An exposed tryptophan, flanked by the active-site loop, dominates the surface of thioredoxin considered here. Thioredoxin is a small redox protein that reduces disulfide bonds using a pair of cysteines, and this tryptophan sits immediately before the first of them. The binder is a nanobody, changed by one substitution at a time. All structures and all effects on binding described here are computer predictions; none has been measured.

Target sequence, thioredoxin: MAGIQDVSSQAFDAVIRDSQVPVLVDFWADWCAPCKAMEPMLEEMNQLLGGRVRFVKVNVDEARQIAIRYQIQSVPTLLVFQAGRPVDTITGVPPRFTLRDRIEKHVL

Starting nanobody sequence: QVQLQESGGGLVQAGGSLRLSCAASGNTDSIEVYGWYRQAPGKEREFVAGIEGGITGYADSVKGRFTISRDNAKNTVYLQMNSLKPEDTAVYYCAAKLPGTLLFYWGQGTQVTVSS

A model of the two together, with the target as the first chain:
């Protein structure tokens, strides 16, 4: 699906630093079956909020130094960044309502 | 503190089936994720299938043909491989992950060879 960009370790800092809106980062892995089950919900949120929130994903096995830096110890983990800093963390698969509510708290 | 031993590999003709087993020992009650990976000659090891809390996932290349399952009473995970193709030829590795880390324990691997 072409909706949510997979961001490399090399591009990550620029994406987070340069965004004019909050960035939701989906930390995932190929072996994470719940991560894959969550994809449709994230695609829907991207369609709903994509102009006000930037959605990206990071494969923790390919971008291990990013996962270490933000102390990602389980997947899925969603981090919300604002102005270059993490402002919210959601571990596991949240209910749709909870996810939307958590994201919208950071949208102006 | 987790040991994994694969079995069930072998030679099979294209279109055939094999069932791999992975017996886990040690601190098995804490295992969060089981997975199967494979590595073909000259290629990087790739994800095949995983199971976490009853939720299963598969690489696109095997979806619909392979099934991962788990028998908690025997501390064993299985990979049922149907409709095998020559490109499925690889060493298959069992992997297990405990909570609080993204690192896996790995088995020694079992060879699967699919002849045309």
């Amino acid at each position: 699906m072409a909706g949510i960009q997979d961001v490399s370790s090399q591009a990550f800092d620029a994406v987070i630093r340069d965004s004019q809106v909050p960035v939701l980062v989906d930390f995932w892995a190929d072996w994470c079956a719940p991560c894959k089950a969550m994809e449709p919900m994230l695609e829907e949120m991207n369609q709903l909020l994509g102009g006000r929130v930037r959605f990206v994903k990071v494969n923790v096995d390919e971008a291990r130094q990013i996962a270490i830096r933000y102390q990602i110890q389980s997947v899925p983990t969603l981090l919300v960044f604002q102005a270059g800093r993490p402002v919210d963390t959601i571990t596991g698969v949240p209910p749709r309502f909870t996810l939307r509510d958590r994201i919208e708290k950071h949208v102006l | 503190q987790v040991q994994l031993q694969e079995s069930g590999g072998g030679l099979v003709q294209a279109g055939g089936s094999l069932r791999l087993s992975c017996a886990a020992s040690g601190n098995t009650d804490s295992i969060e994720v089981y997975g199967w990976y494979r590595q073909a000659p000259g290629k990087e090891r790739e994800f095949v299938a995983g199971i976490e809390g009853g939720i299963t996932g598969y690489a696109d290349s095997v979806k619909g043909r392979f099934t991962i399952s788990r028998d908690n009473a025997k501390n064993t995970v299985y990979l049922q491989m149907n409709s095998l193709k020559p490109e499925d030829t690889a060493v298959y590795y069992c992997a297990a992950k405990l909570p609080g880390t993204l690192l896996f324990y790995w088995g020694q691997g079992t060879q699967v060879t699919v002849s045309s």

Residues are numbered sequentially along each chain, so nanobody positions may differ from those of standard antibody schemes. The tryptophan is the target's W31. Around it lie target residues D30, C32, A33 and P34 on one side, and V60, D61, R64, A67, I72, Q73, S74 and V75 on the other. The surface is largely apolar, with acidic D30 and D61 and basic R64 among the exceptions.

In the starting model, four nanobody residues rest on W31 and make no other side-chain contact of note: V33 in CDR1, K97 and F104 in CDR3, and, reaching D30 as well, the framework residue F47. L102 in CDR3 touches W31 too, and extends to V60, Q73 and S74. CDR2 covers the neighboring helix end, with E52 against P34 and I55 against A33 and P34. Each design below is compared with the parent sequence, meaning the best design up to that point.

The first design carries the substitution V33A in CDR1, and its predicted binding is strongly reduced. In the parent sequence, the V33 side chain lies against the target's W31. With alanine there, the model finds no dependable placement for the residue at the interface. Alanine is apolar like valine but smaller, so the likely reason is lost contact area against the tryptophan. The parent sequence keeps V33.

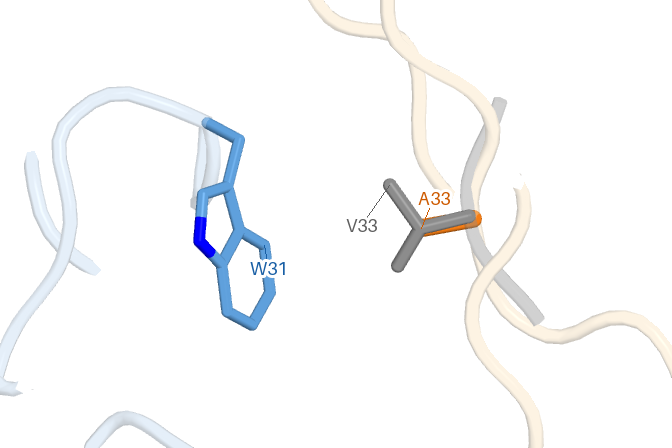
Close-up of V33A beside the target's W31, with the old side chain in gray, the new one in orange and the target in blue. Dashes in these pictures mark polar contacts in a single prediction; the discussion ignores those that don't recur across predictions.

I55L, in CDR2, gives improved predicted binding. I55 touches A33 and P34 of the target, and L55 touches the same two residues. The two side chains have the same size and apolar character and differ only in where they branch, so a better fit against the helix end is a reasonable inference, although the list of contacts does not show it. L55 enters the parent sequence.

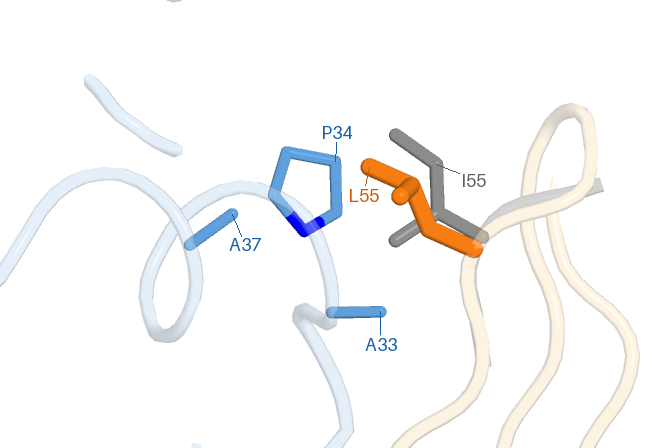
Close-up of I55L with target residues A33, P34 and A37.

At the CDR3 position 104, the substitution F104Y leaves predicted binding strongly reduced. F104 lies on the target's W31 in the parent sequence, whereas Y104 has no position that the model supports with confidence. Tyrosine keeps the aromatic ring and adds one polar hydroxyl group, which may be poorly accommodated in this apolar contact. F104 stays.

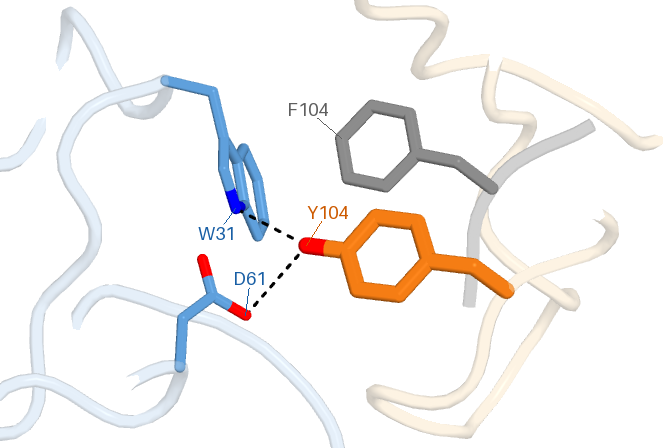
Close-up of F104Y with target residues W31 and D61.

Predicted binding is also strongly reduced by F104A. This substitution removes the whole aromatic ring that covers W31 of the target, and the model no longer places the residue reliably. Here the probable cause is simple: alanine is too small to fill the space that phenylalanine occupies. The parent sequence is unchanged.

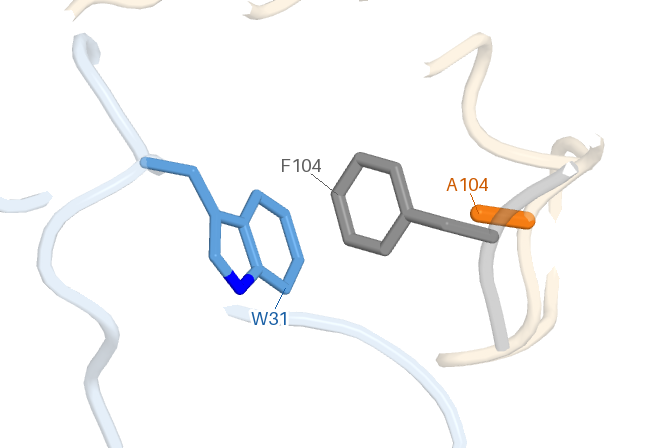
Close-up of F104A with target residue W31.

The next substitution, G57S in CDR2, improves predicted binding. G57 has no side chain and only grazes the target's A33. S57 rests on A33 more fully, and its side chain forms a hydrogen bond to the backbone of the target's D30. A small polar group thus finds a polar partner at the edge of the site, which plausibly accounts for the gain. S57 joins L55 in the parent sequence.

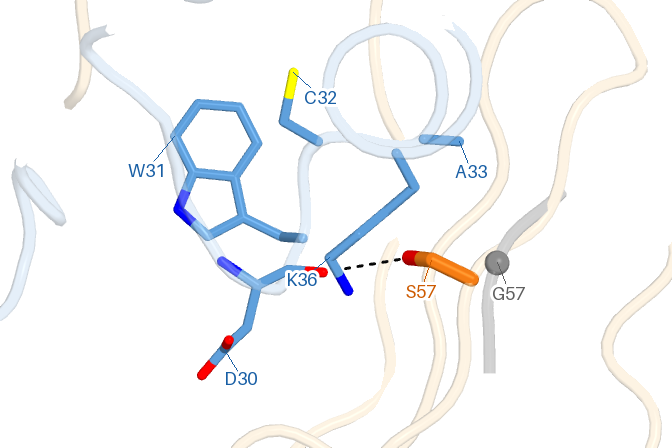
Close-up of G57S with target residues D30, W31, C32, A33 and K36.

L102I, in CDR3, strongly reduces predicted binding. L102 has the broadest set of target contacts in the parent sequence, touching W31, V60, Q73 and S74, while I102 is left without a trustworthy placement. Isoleucine matches leucine in size and polarity, so neither property explains the result. Its branch lies closer to the backbone, and this change of shape may not suit the space between these residues. L102 is retained.

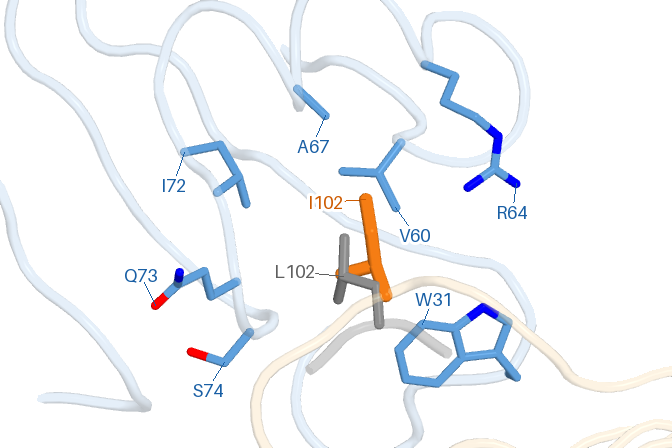
Close-up of L102I with target residues W31, V60, R64, A67, I72, Q73 and S74.

With F104P, predicted binding is again strongly reduced. The phenylalanine contact with the target's W31 is replaced by a proline that the model cannot position with any certainty. Proline is smaller than phenylalanine and has no aromatic ring, so it probably covers the tryptophan less well. The parent sequence still carries F104.

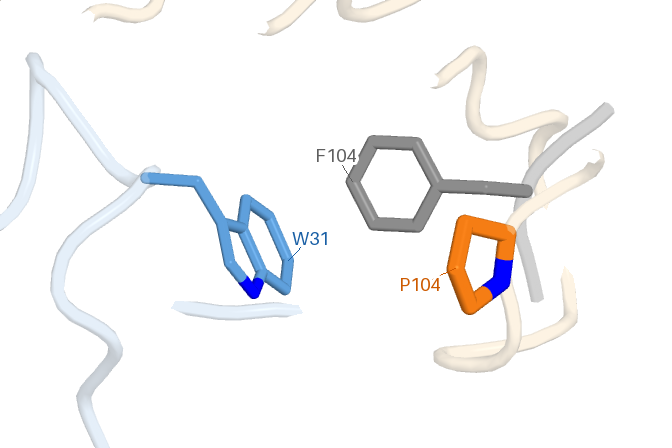
Close-up of F104P with target residue W31.

F104A now returns in a parent sequence that contains S57 as well as L55, and predicted binding is strongly reduced here too. F104 lies against W31 of the target; A104 keeps no lasting contact with any target residue. The added serine in CDR2 does not make up for the missing bulk in CDR3, which fits the inference that size matters at this position. F104 remains in place.

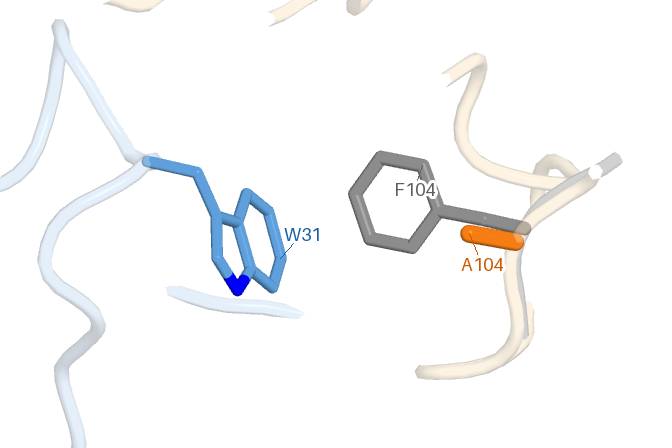
Close-up of F104A with target residue W31, in the sequence that carries S57.

In CDR2, S57E brings strongly reduced predicted binding. S57 contributes a side-chain hydrogen bond to the backbone of the target's D30 and a contact with A33. E57 is given no reliable location at the interface. Glutamate is larger than serine and negatively charged, and the acidic side chain of D30 is nearby, so repulsion is a plausible cause. The parent sequence keeps S57.

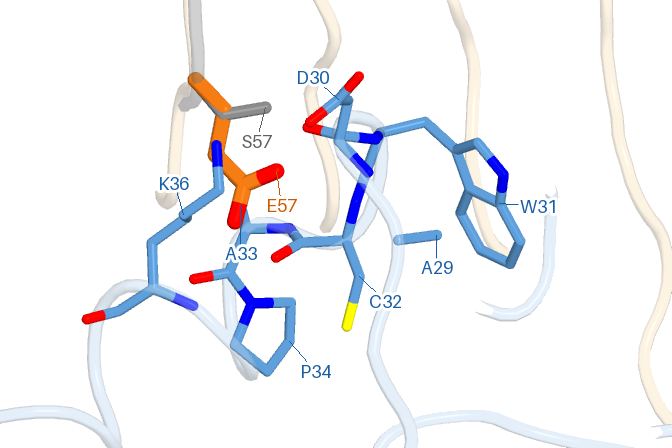
Close-up of S57E, laid onto the pose of the earlier design, with target residues A29, D30, W31, C32, A33, P34 and K36.

The neighboring substitution, T56L, also leaves predicted binding strongly reduced. T56 makes only marginal contact with the target's A33, and L56 does the same. The contacts therefore do not explain the size of the loss. Leucine is larger and less polar than threonine, but nothing in the model shows how that would matter here. T56 is kept.

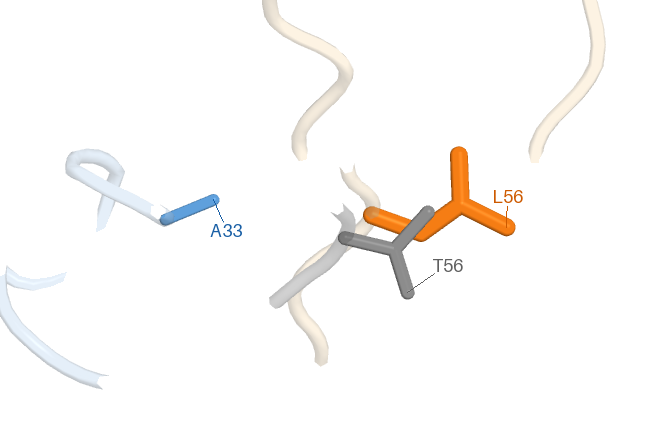
Close-up of T56L with target residue A33.

E52D, at the start of the CDR2 contact region, gives reduced predicted binding. Both E52 in the parent sequence and D52 in the variant touch the target's P34. The charge is the same and the side chain is one carbon shorter, so a less complete reach toward the proline is the likeliest reason, though the contacts themselves look alike. E52 stays in the parent sequence.

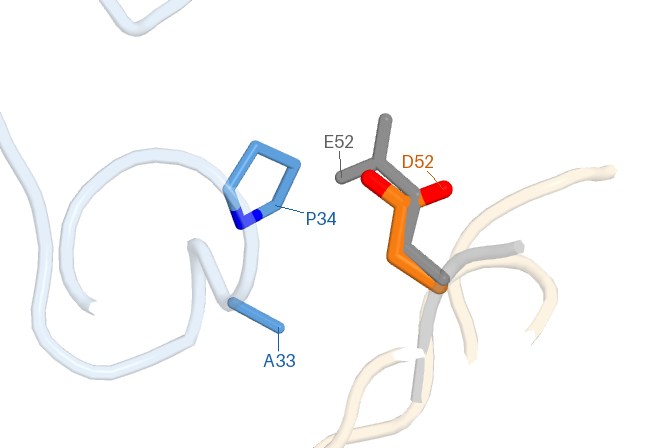
Close-up of E52D with target residues A33 and P34.

For F104L, predicted binding is essentially unchanged. L104 lies on the target's W31 just as F104 does, so an apolar side chain of fair size can evidently stand in for the aromatic ring in the model. Two interactions disappear elsewhere: the hydrogen bond from the S57 side chain to the backbone of D30, and a backbone-to-backbone hydrogen bond between the nanobody's T101 and the target's Q73. Why their loss carries no visible penalty is not clear from the contacts. With no gain to carry forward, the parent sequence keeps F104.

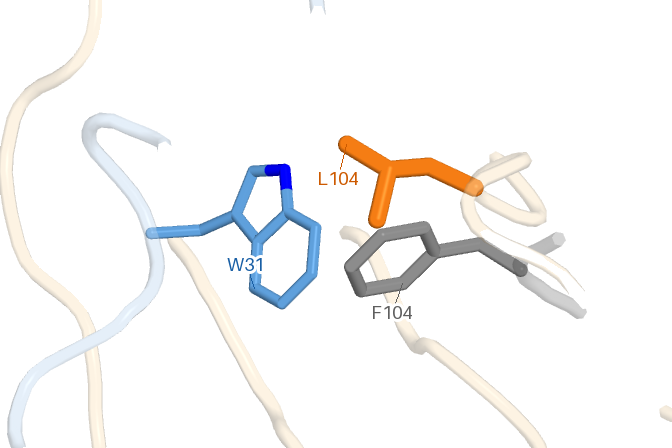
Close-up of F104L with target residue W31.

F104Y, now tested alongside S57, strongly reduces predicted binding, as it does without the serine. The contact between F104 and the target's W31 gives way to a tyrosine whose position remains unresolved. Since the ring itself is preserved, the added hydroxyl remains the probable source of trouble. F104 is retained.

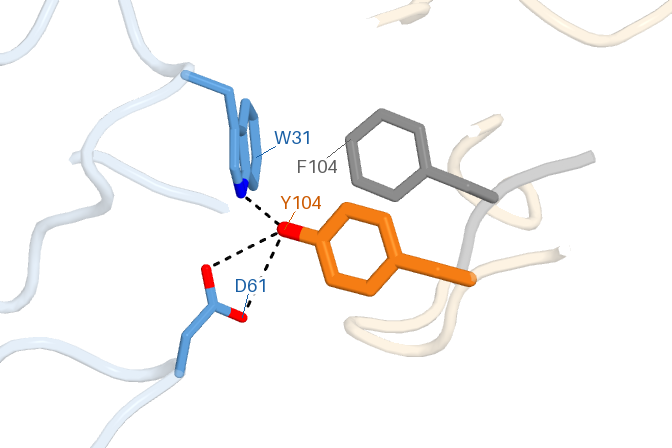
Close-up of F104Y with target residues W31 and D61, in the sequence that carries S57.

The substitution F104M yields reduced predicted binding, a plain loss but a smaller one than with tyrosine, alanine or proline. F104 covers W31 of the target, while M104 holds on to no target residue consistently. Methionine is apolar and of reasonable size, like leucine, so those two properties alone cannot separate the two results. Its longer, more flexible chain may settle less readily on the tryptophan. The parent sequence does not change.

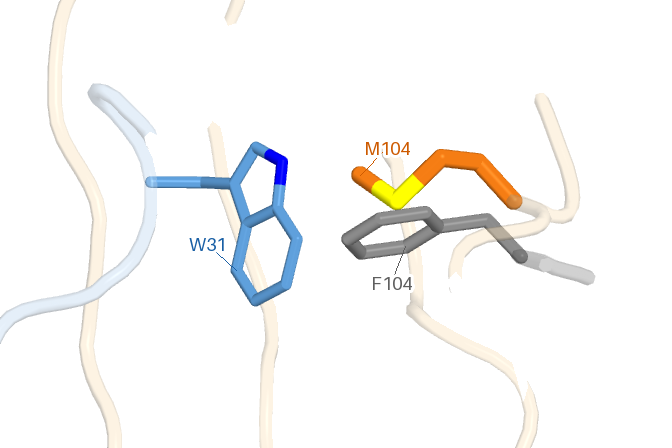
Close-up of F104M with target residue W31.

E52Y, in CDR2, improves predicted binding. E52 touches only P34 of the target. Y52 touches P34, W31 and C32, and its side chain also forms a hydrogen bond to the backbone of the target's V75. The large aromatic side chain offers more apolar surface than glutamate while keeping a polar group, a combination that probably suits this mixed patch. Y52 enters the parent sequence beside L55 and S57. In this new model, L102 also reaches the target's I72.

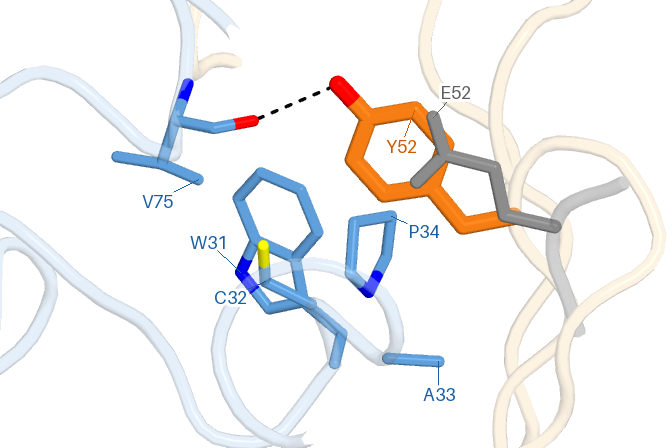
Close-up of E52Y with target residues W31, C32, A33, P34 and V75.

Back in CDR3, L102T gives reduced predicted binding. L102 spans W31, V60, I72, Q73 and S74 of the target. T102 maintains no contact, and the nanobody as a whole adopts a different pose. Threonine is smaller and more polar than leucine, so it is probably a weak substitute in a largely apolar pocket. Because the pose itself moves, the effect cannot be read from this one side chain alone. L102 stays.

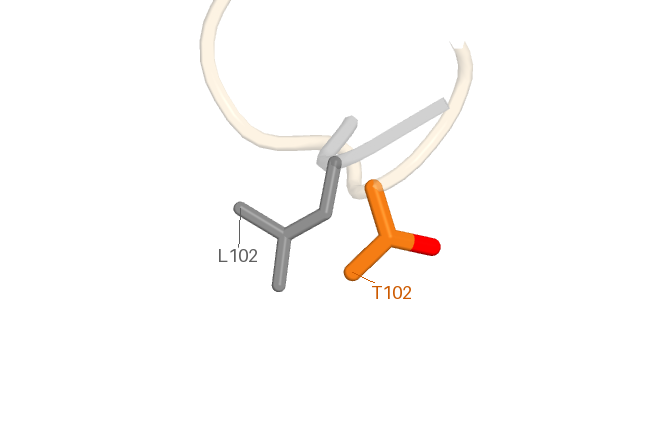
Close-up of L102T, with the old binder laid onto the new pose; no target residue is close enough to be drawn.

L102I, repeated with Y52 in place, strongly reduces predicted binding. This time the model does show where the isoleucine goes: I102 touches only V60, and the contacts with W31, I72, Q73 and S74 are gone. Nearby residues rearrange as well. S57 gives up its hydrogen bond to the backbone of D30 and its contact with A33, and lies on W31 instead, while the nanobody's L103 comes to rest on R64 of the target. These new contacts do not offset the loss. As before, the different branching of isoleucine is the likely cause, since its size and polarity match those of leucine. The parent sequence keeps L102.

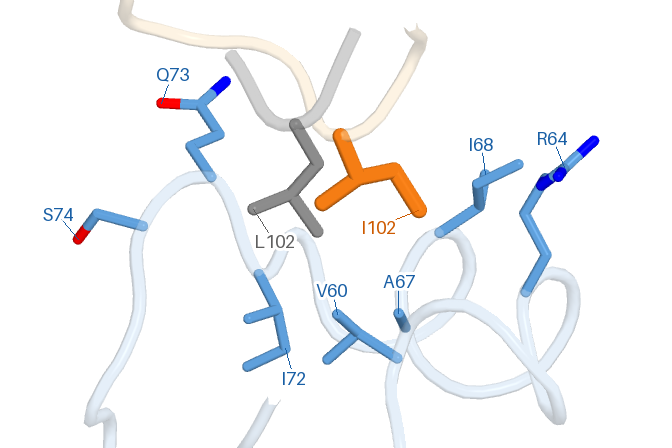
Close-up of L102I with target residues V60, R64, A67, I68, I72, Q73 and S74, in the sequence that carries Y52.

V33A, also repeated in the newer parent sequence, leaves predicted binding strongly reduced. V33 lies firmly on the target's W31, and A33 of the nanobody only just reaches it. The larger CDR2 side chain at position 52 does not compensate. The smaller size of alanine again offers the simplest explanation. V33 remains.

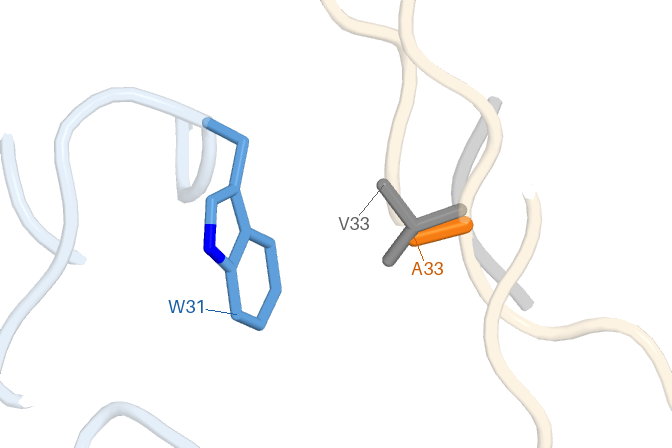
Close-up of V33A with target residue W31, in the sequence that carries Y52.

K97A, in CDR3, strongly reduces predicted binding. K97 lies along the target's W31, and A97 has no stable contact with the target. Alanine removes both the length and the positive charge of lysine. The lost contact points to length, but this single substitution cannot separate the two. The parent sequence keeps K97.

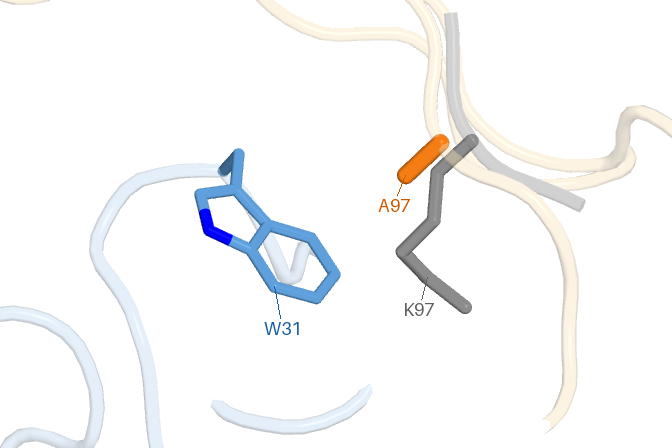
Close-up of K97A with target residue W31.

The best design overall is therefore the starting nanobody with three CDR2 substitutions, I55L, G57S and E52Y. Its predicted binding is greatly improved over that of the starting sequence, and the model of its interface is a confident one.

Final nanobody sequence: QVQLQESGGGLVQAGGSLRLSCAASGNTDSIEVYGWYRQAPGKEREFVAGIYGGLTSYADSVKGRFTISRDNAKNTVYLQMNSLKPEDTAVYYCAAKLPGTLLFYWGQGTQVTVSS

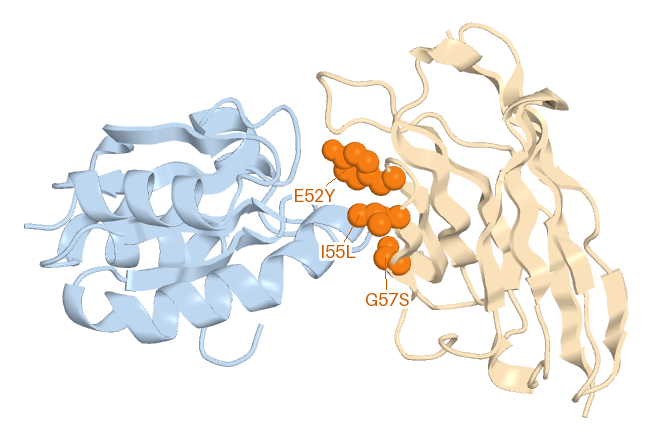
The whole final complex, with the target in pale blue, the binder in pale orange and the side chains that differ from the start shown as orange spheres.

Taken together, the predictions favor a binder that surrounds the target's W31 with well-fitted side chains and uses CDR2 to extend the contact toward A33, P34 and V75. In the final model, V33, F47, Y52, K97, L102 and F104 of the nanobody all touch that tryptophan.

Position 33 favors valine over the smaller alanine, in both sequences where the change is tried. Position 97 favors a long side chain; lysine serves well, but whether its charge matters is untested. F47 also touches W31 and D30, but it is never varied, so its importance remains an assumption.

Position 104 favors an apolar side chain with enough bulk to cover W31. Phenylalanine and leucine perform alike in the predictions. Alanine and proline are best avoided, and so is tyrosine, despite its ring. Methionine is also disfavored, which shows that being apolar and fairly large is not sufficient.

Position 102 is the most exacting in shape. Leucine reaches W31, V60, I72, Q73 and S74, and neither isoleucine nor threonine replaces it. An apolar character is therefore not enough here either.

In CDR2, position 52 favors tyrosine, which adds aromatic surface and a hydrogen bond to the backbone of V75; glutamate is weaker in the predictions, and the shorter aspartate weaker still. Position 55 favors leucine over isoleucine against A33 and P34. Position 57 favors a small polar serine, which bonds to the backbone of D30, over glycine, and strongly disfavors glutamate, whose size and negative charge are both possible causes. Position 56 favors threonine over leucine for reasons the contacts do not reveal, a reminder that a residue with little direct contact can still be sensitive to change.